# Side-chain replacements in a nanobody against a PAS domain protein

The target was a PAS domain S-box protein from Alphaproteobacteria: MDRSEHSLGTSSKFELLVQSVTDYAIYMLDAQGRVASWNPGARRFKGYEHDEIIGEHFSRFYTQEDQTREIPRIALETAERDGRFEAEGWRVRKDGSRFWASVVIDPIRNPTGTVVGFAKVTRDLTERRVAEEE

The starting binder was a 122-residue nanobody: QVQLVESGGGSVQPGESLRLSCQASGRVNRILVAAWYRQAPGKQRELVARIFESGRTKYGDSAWGRFTISRDNTRNTVYLQMTSLNVEDTAVYYCNGFIALSGRIGYAEDYWGRGTQVTVSS

Predicted starting complex, target first:
Amino acid sequence: MDRSEHSLGTSSKFELLVQSVTDYAIYMLDAQGRVASWNPGARRFKGYEHDEIIGEHFSRFYTQEDQTREIPRIALETAERDGRFEAEGWRVRKDGSRFWASVVIDPIRNPTGTVVGFAKVTRDLTERRVAEEE
Amino acid sequence: QVQLVESGGGSVQPGESLRLSCQASGRVNRILVAAWYRQAPGKQRELVARIFESGRTKYGDSAWGRFTISRDNTRNTVYLQMTSLNVEDTAVYYCNGFIALSGRIGYAEDYWGRGTQVTVSS
């Protein structure tokens, strides 16, 4: 058995798992906050195709008011400092529409403890929020 | 649940200084962003200064070089030191805070103080 086949098979299983999740946006940011991966859930919720969003800064998913408050920067600083940023709030799709999101951001660290990126998980809670307000 | 109270306003002559204070009380976990705004009669509210949790600051055009924003996290207080005041600085000054309540950043909301009057006249 080829060692590279075993290693590639394991990595392919994790990729298939993430690519099979459609109810959550699951993606990575690099250490500077630029999109480094994009699963089908992210595409469905936010409306961007993979090739158009890779390399773009994740702040574009925030409302203009939150961008002015530098909330995207605070989120990454909190995740790095505290090990997690967790919040609910409005996010903006490619078409300009808004959705109420549950967001978790965790830092990804190398073995020496240096942050090399962030894992972001987002769920659309708009229907739940509307139902609770009625 | 959170109350912002401004103090330190008053009447001064051109060229003088004032220091405004804004105390946040109640259920305050983290003041993520704090700011001073002002509104003169007949004008829109405008940003004077903003300070982030990290200590980084931004200033509106009218404040640049004359005003300094600072914060004391142990007292949950935000300050605006104003120097070289002139008549155009006459306005109601409002404290604004984007404040996370205990345990949940996702429930951070804007809070506004009632304002404090600053009047600069000769």

The site lay along a largely helical stretch of the target, from Glu65 to Asp82, and the strand beyond it. Charged side chains such as Arg69, Glu70 and Arg81 surrounded the hydrophobic Ile71, Ile74 and Phe85. All three binding loops of the nanobody (CDR1, CDR2 and CDR3) touched this surface.

All structures and effects described here were computed, not measured. Numbering is sequential along each chain rather than by an antibody scheme. Each round altered the parent sequence, the best binder up to that point.

## Round 1: valine 33 to tyrosine

The binder's Val33, in CDR1, grazed the target's Arg69 and Ile74. Benchmarked against the parent sequence, the tyrosine variant ranked about equally for predicted binding and was not kept. The ring packed on Arg69, and CDR2 gained contacts with the target's Ile74 and Glu77, but these brought no evident benefit.

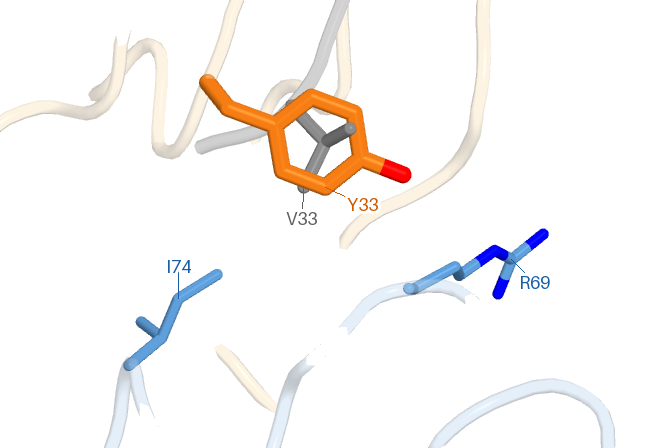
Valine 33 to tyrosine near Arg69 and Ile74, with the old side chain gray, the new one orange and target residues blue. Only one of the repeated predictions is pictured each time, with dashes for its possible hydrogen bonds; the text goes by what most predictions agree on, which may be fewer bonds.

## Round 2: phenylalanine 52 to isoleucine, asparagine 96 to leucine, leucine 101 to glutamate, tyrosine 107 to arginine

Phe52, in CDR2, packed on the target's Arg69 and Glu70. In CDR3, Tyr107 brushed the target's Glu88, while Asn96 and Leu101 had no lasting contact. By the model's reckoning, the variant was a stronger binder, and it became the parent sequence.

Ile52 rested on the target's Arg73 and Ile74, Arg107 formed a salt bridge with Glu88, and positions 96 and 101 still made no steady contact. The binder's Arg50 took over from Lys58 in pairing with Glu70, and Ser54 hydrogen-bonded to Glu77. Better charge pairing may have helped, but no single replacement could be credited.

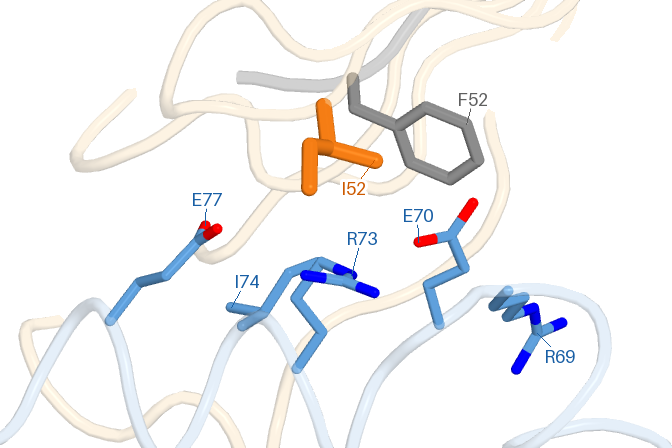
Phenylalanine 52 to isoleucine, with target Arg69, Glu70, Arg73 and Ile74.

## Round 3: isoleucine 52 to tyrosine

Ile52 lay against the target's Arg73 and Ile74. Taken alone, the prediction suggested that the tyrosine variant might well bind less tightly, so isoleucine stayed. No reliable pose emerged; perhaps the surrounding loops, as then arranged, did not accommodate the ring.

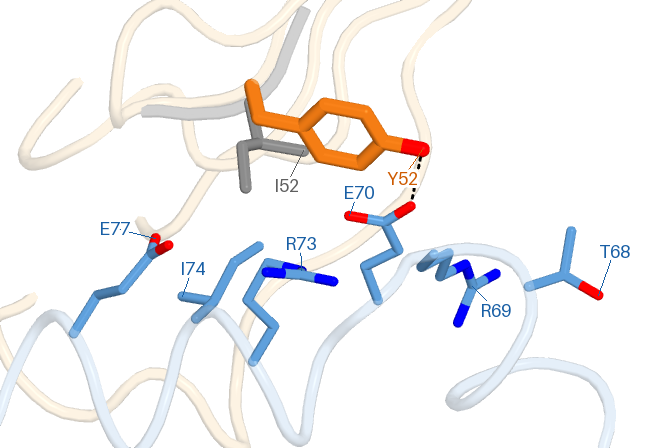
Isoleucine 52 to tyrosine, with target Arg69, Glu70, Arg73 and Ile74.

## Round 4: valine 33 to glycine, aspartate 110 to asparagine

Val33 lightly touched the target's Arg69 and Ile74, and Asp110, in CDR3, formed a salt bridge with Arg69. The pair's predicted effect was a far looser hold, and it was dropped. The binder could not be placed with confidence. Asparagine lacks the charge for that bridge and glycine makes a loop more flexible, so either could have contributed.

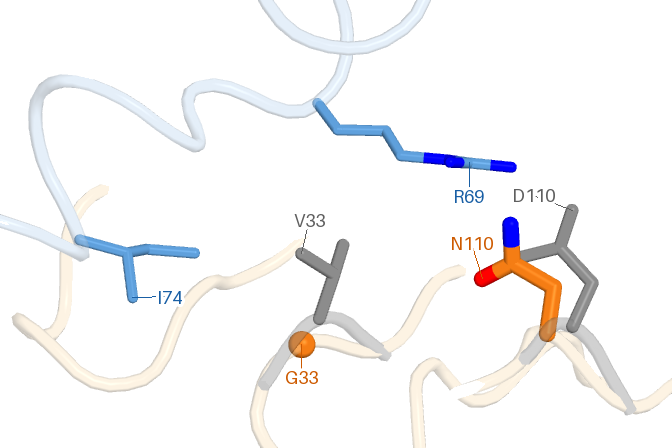
Aspartate 110 to asparagine and valine 33 to glycine, laid onto the parent's pose near target Arg69 and Ile74.

## Round 5: arginine 56 to serine

Arg56, in CDR2, paired with the target's Glu70 and packed on Arg73 despite their shared charge. The serine variant ranked below the parent sequence for predicted binding and was set aside. Its pose was uncertain. Serine is short and neutral, and losing the salt bridge probably outweighed any relief from repulsion.

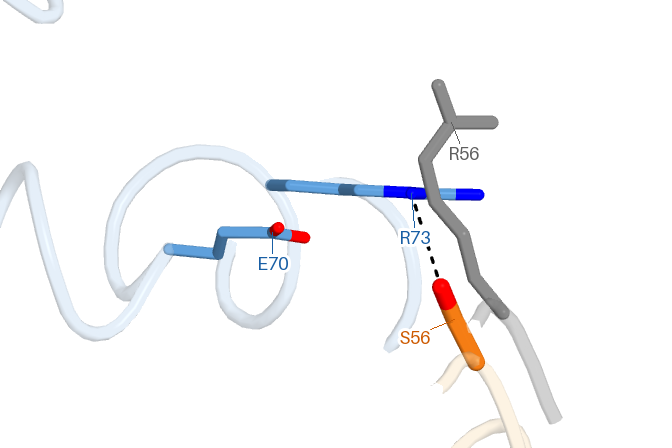
Arginine 56 to serine, with target Glu70 and Arg73.

## Round 6: serine 54 to leucine, arginine 56 to leucine, isoleucine 105 to tryptophan, arginine 107 to alanine

Ser54 hydrogen-bonded to the target's Glu77, Arg56 and Arg107 paired with Glu70 and Glu88, and Ile105 packed on Phe85. The model judged this variant a much weaker binder, leaving the parent sequence in place. It gave no dependable pose. Three polar partners for target glutamates had become nonpolar, a plausible cause, though the bulky tryptophan might also have interfered.

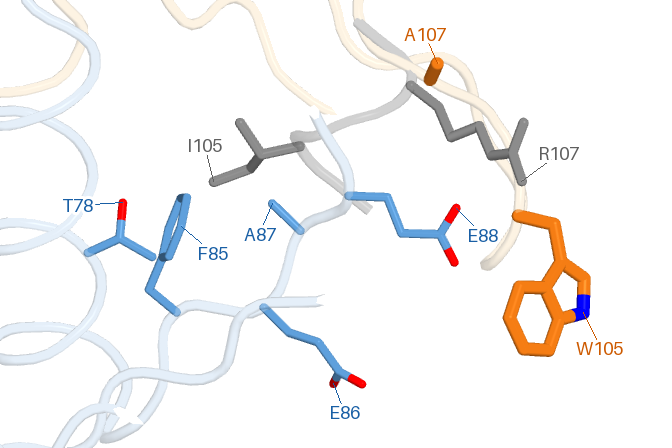
Arginine 107 to alanine and isoleucine 105 to tryptophan, overlaid on the parent's pose near target Phe85 and Glu88.

## Round 7: phenylalanine 98 to tryptophan, isoleucine 105 to valine

In CDR3, Phe98 packed on the target's Arg69 and Ile71, and Ile105 on Phe85. On this prediction, the variant might well bind far less tightly, and it was discarded. Its placement was unresolved. Tryptophan may have crowded the helix, or the shorter valine may have covered Phe85 less well.

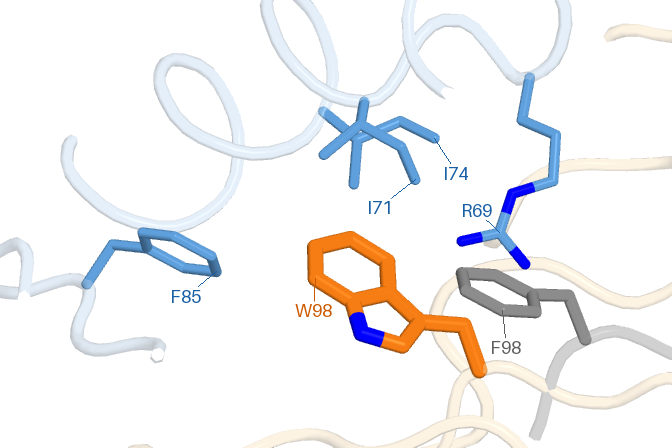
Phenylalanine 98 to tryptophan, with target Arg69, Ile71, Ile74 and Phe85.

## Round 8: phenylalanine 98 to leucine, alanine 100 to leucine

Phe98 sat against the target's Arg69 and Ile71, while Ala100 had no persistent contact. The computed hold on the target was tighter, and both leucines entered the parent sequence.

The pose shifted. Leu98 only skimmed Arg69 and Ile71, whereas Leu100 packed on the target's Thr78. The binder's Gly106 formed a backbone-to-backbone hydrogen bond with Glu86, Arg50 packed on Arg69, and Arg30 paired with Asp82, as in the starting design. Hydrogen bonds from Arg30 to Thr78 and Ser54 to Glu77 disappeared, as did Arg56's packing on Arg73. Redistributing bulk within CDR3 may have let it settle against the target strand, though neither leucine was tested separately.

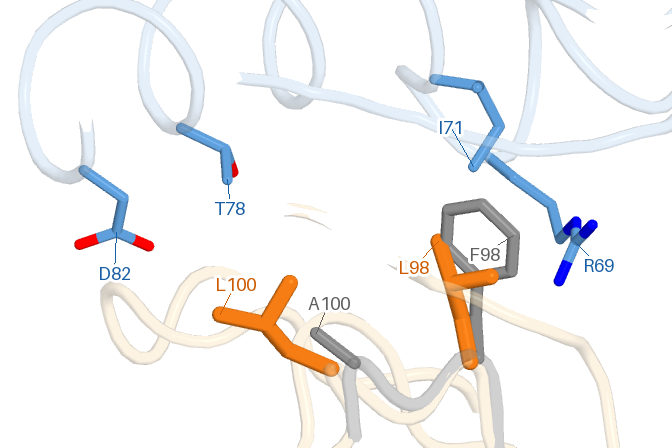
Phenylalanine 98 to leucine and alanine 100 to leucine, with the old binder laid onto the new pose near target Arg69, Ile71, Thr78 and Asp82.

## Round 9: isoleucine 52 to tyrosine

Ile52 now packed only on the target's Ile74. Benchmarked against the parent sequence, the tyrosine variant ranked far higher for predicted binding and was carried forward.

The ring packed on Arg69, Glu70 and Ile74, and Tyr52 hydrogen-bonded to the backbone of Arg69. Tyrosine suits such a mixed surface, offering a broad face and a polar tip. The same replacement had lowered the ranking in round 3. Only the leucines at 98 and 100 distinguished the two backgrounds, so the shift they brought probably positioned the ring to fit.

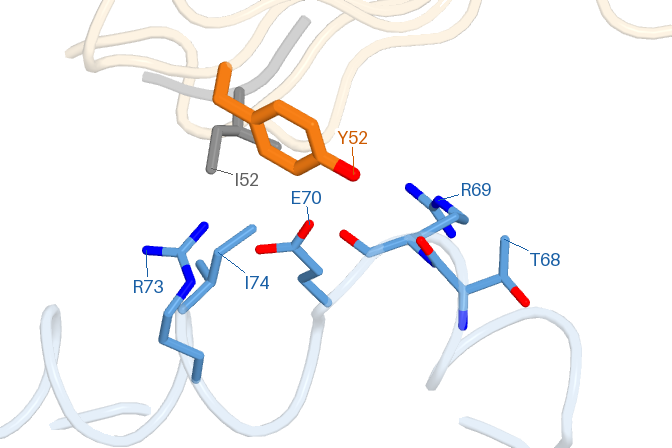
Isoleucine 52 to tyrosine, with target Thr68, Arg69, Glu70, Arg73 and Ile74.

## Round 10: arginine 50 to aspartate, tyrosine 52 to histidine, glutamate 53 to aspartate, arginine 107 to asparagine

Arg50 packed on the target's like-charged Arg69, and Tyr52 held its place on the helix. Glu53 paired with the target's Arg81, and Arg107 by now with Glu86. By the model's reckoning, this was a far weaker binder, and it was not retained. No convincing pose was found. Any attraction between Asp50 and Arg69 apparently could not offset a smaller ring, a shorter acid and a lost positive charge at 107.

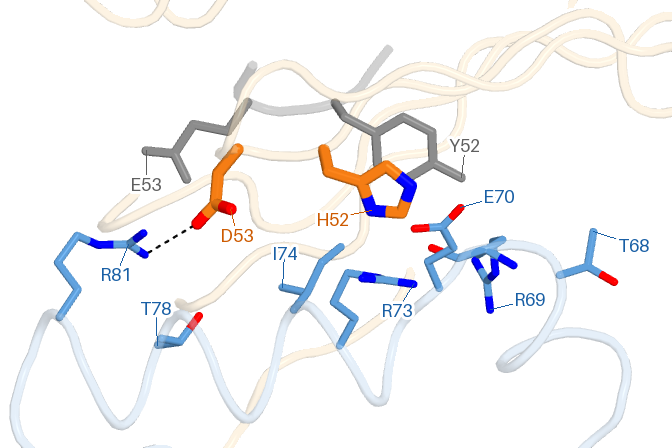
Tyrosine 52 to histidine and glutamate 53 to aspartate, with target Arg69, Glu70, Ile74 and Arg81.

## Round 11: arginine 30 to glutamine

Arg30, in CDR1, formed a salt bridge with the target's Asp82 and packed on the like-charged Arg81. Taken alone, glutamine was expected to bind much less tightly, so arginine remained. The complex could not be modelled reliably. Glutamine can hydrogen-bond but carries no charge, which suggested that the Asp82 bridge was an important anchor.

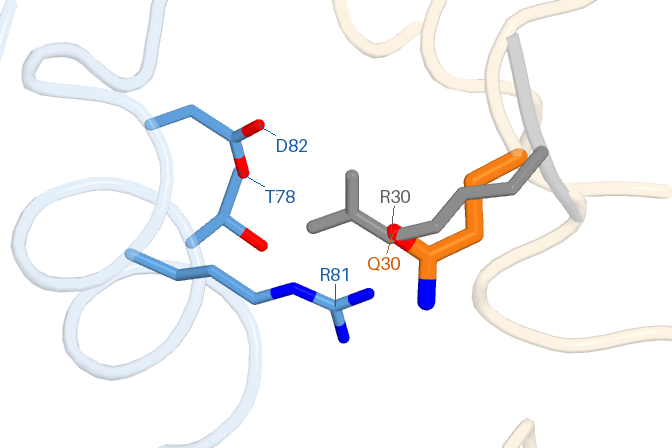
Arginine 30 to glutamine, laid onto the parent's pose near target Thr78, Arg81 and Asp82.

## Round 12: arginine 30 to isoleucine, arginine 50 to lysine, arginine 56 to alanine, glycine 106 to arginine

Arg30 and Arg56 paired with the target's Asp82 and Glu70, Arg50 lay on Arg69, and Gly106 bonded to the Glu86 backbone. The predicted hold became far looser, and the set was rejected. The pose was ill-defined. Removing two salt bridges, each already probed singly, could have been enough, leaving the other replacements hard to judge.

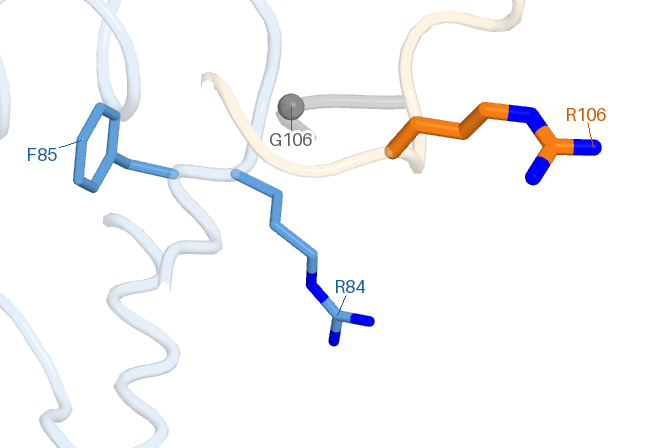
Glycine 106 to arginine, overlaid on the parent's pose near target Arg84 and Phe85.

## Round 13: alanine 108 to tyrosine

Ala108, in CDR3, packed on the target's Phe85 and shared a backbone hydrogen bond with Glu86. Against the parent sequence, the tyrosine variant ranked far lower for predicted binding and was not adopted.

Tyr108 packed on Phe85 and Ala87, but the backbone bond was gone. So were Tyr52's hydrogen bond to the target's Arg69 and Val33's packing on Ile74. The ring probably wedged the binder away from its close fit.

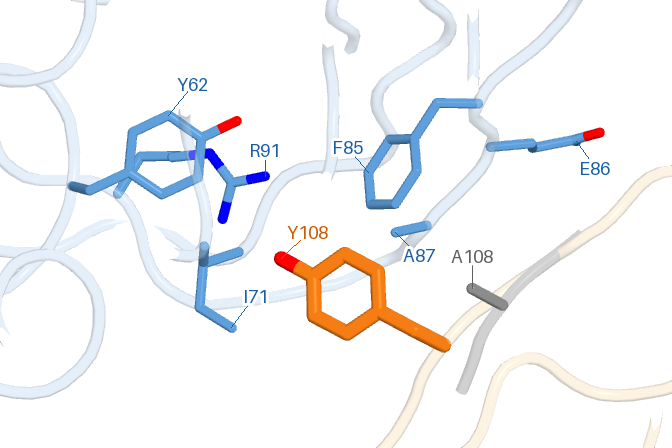
Alanine 108 to tyrosine, with target Phe85, Glu86 and Ala87.

## Round 14: leucine 32 to methionine

Leu32, in CDR1, packed on the target's Ile74. The model rated the methionine variant a weaker binder, and leucine was kept. Met32 reached Thr78 as well as Ile74, but Tyr52 lost its hydrogen bond to the Arg69 backbone. The longer chain may have nudged the binder, trading a well-placed bond for extra packing.

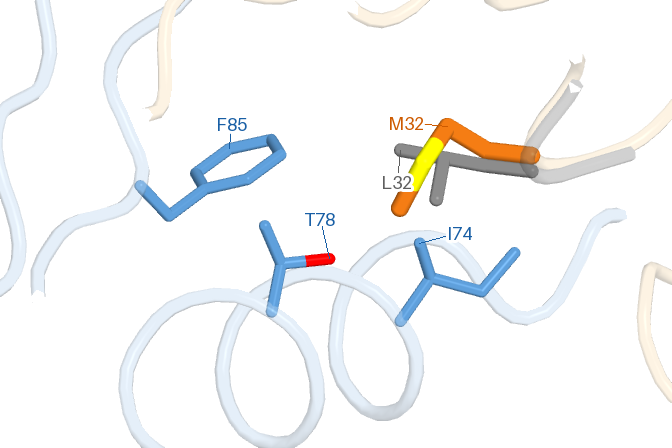
Leucine 32 to methionine, with target Ile74, Thr78 and Phe85.

## Round 15: tyrosine 52 to lysine

Tyr52 covered the target's Arg69, Glu70 and Ile74 and bonded to the Arg69 backbone. The prediction was that lysine might well bind far less tightly, and the parent sequence stood. No trustworthy pose resulted. Although lysine could in principle pair with Glu70, it lacked the flat ring and probably brought positive charge close to Arg69 and Arg73.

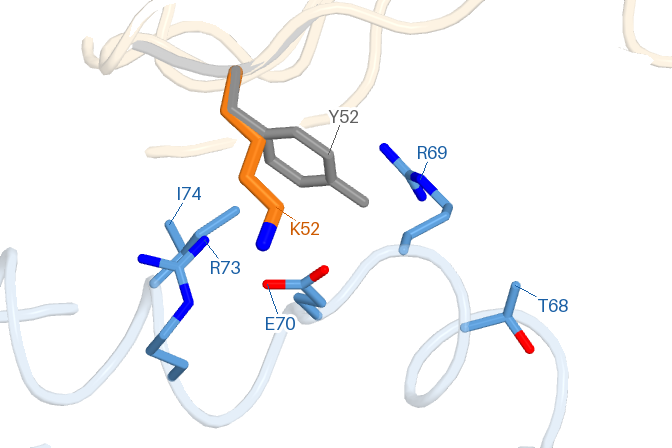
Tyrosine 52 to lysine, laid onto the parent's pose near target Arg69, Glu70, Arg73 and Ile74.

## Round 16: tyrosine 52 to glycine

This replacement removed the side chain that spanned the target's Arg69, Glu70 and Ile74. The computed effect was a much looser hold, so tyrosine stayed. Gly52 kept no consistent contact with the target, supporting the inference that the tyrosine's packing and hydrogen bond carried much of the interface.

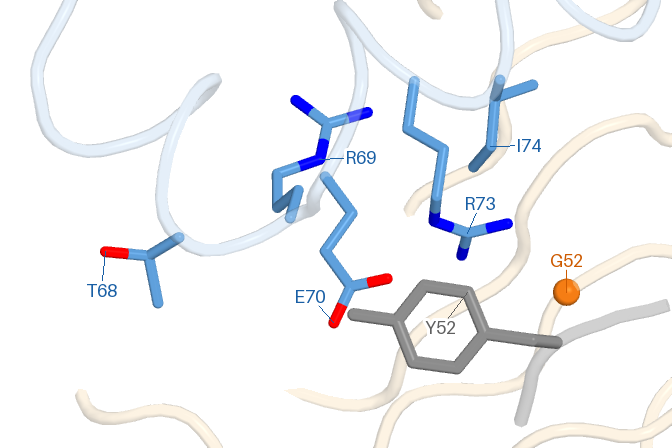
Tyrosine 52 to glycine, with target Arg69, Glu70 and Ile74.

## Round 17: leucine 32 to histidine, leucine 96 to valine, glycine 106 to tyrosine, alanine 108 to methionine

Leu32 packed on the target's Ile74, and Leu96 grazed Arg69. Gly106 and Ala108 both bonded to the Glu86 backbone, with Ala108 also resting on Phe85. The variant ranked far below the parent sequence for predicted binding and was dropped. It could not be positioned with confidence. Bulk at 106 and 108 may have disrupted the backbone pairing, or the more polar histidine may have suited Ile74 poorly.

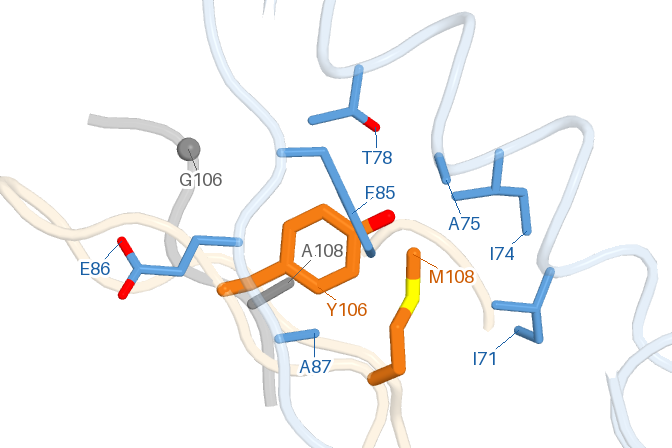
Alanine 108 to methionine and glycine 106 to tyrosine, overlaid on the parent's pose near target Phe85, Glu86 and Ala87.

## The resulting design

The best design overall came from round 9: QVQLVESGGGSVQPGESLRLSCQASGRVNRILVAAWYRQAPGKQRELVARIYESGRTKYGDSAWGRFTISRDNTRNTVYLQMTSLNVEDTAVYYCLGLILESGRIGRAEDYWGRGTQVTVSS

It differed from the start at Tyr52, Leu96, Leu98, Leu100, Glu101 and Arg107. Its predicted binding ranked far higher, and its interface was modelled with confidence.

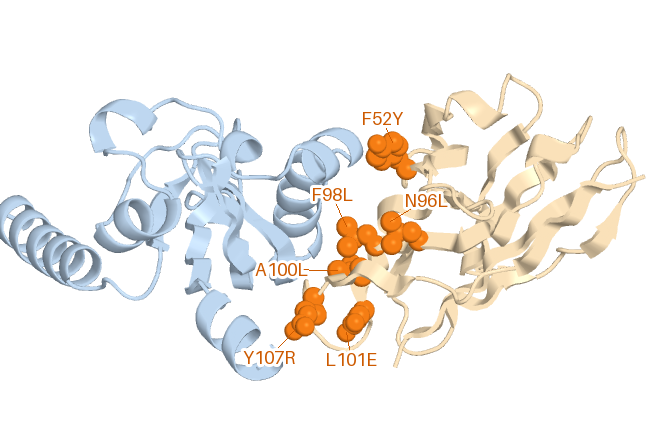
The whole final complex, with the target pale blue, the binder pale orange and side chains that differ from the start as orange spheres.

## What the predictions favored for this target

On the helix, the predictions favored tyrosine at binder position 52, packed across the target's Arg69, Glu70 and Ile74 and bonded to the Arg69 backbone. That preference appeared only with leucines at 98 and 100, although neither was a main contact in the final interface. The binder's Leu32 and Val33 supplied compact hydrophobic packing on Ile74.

Around this patch, the predictions favored complementary charges. The binder's Arg30 and Arg56 paired with the target's Asp82 and Glu70, and neutral replacements at either lowered predicted binding despite the target arginines nearby. The binder's Glu53, Arg107 and Asp110 paired with Arg81, Glu86 and Arg69, respectively, though none was tested alone.

At the strand, the predictions favored small residues, with the binder's Gly106 and Ala108 bonding to the target's Glu86 backbone. The changes to avoid were stripping the salt bridges, removing the seated tyrosine, and adding length or bulk at 32 or 108, where extra packing came at the cost of hydrogen bonds to the target's backbone.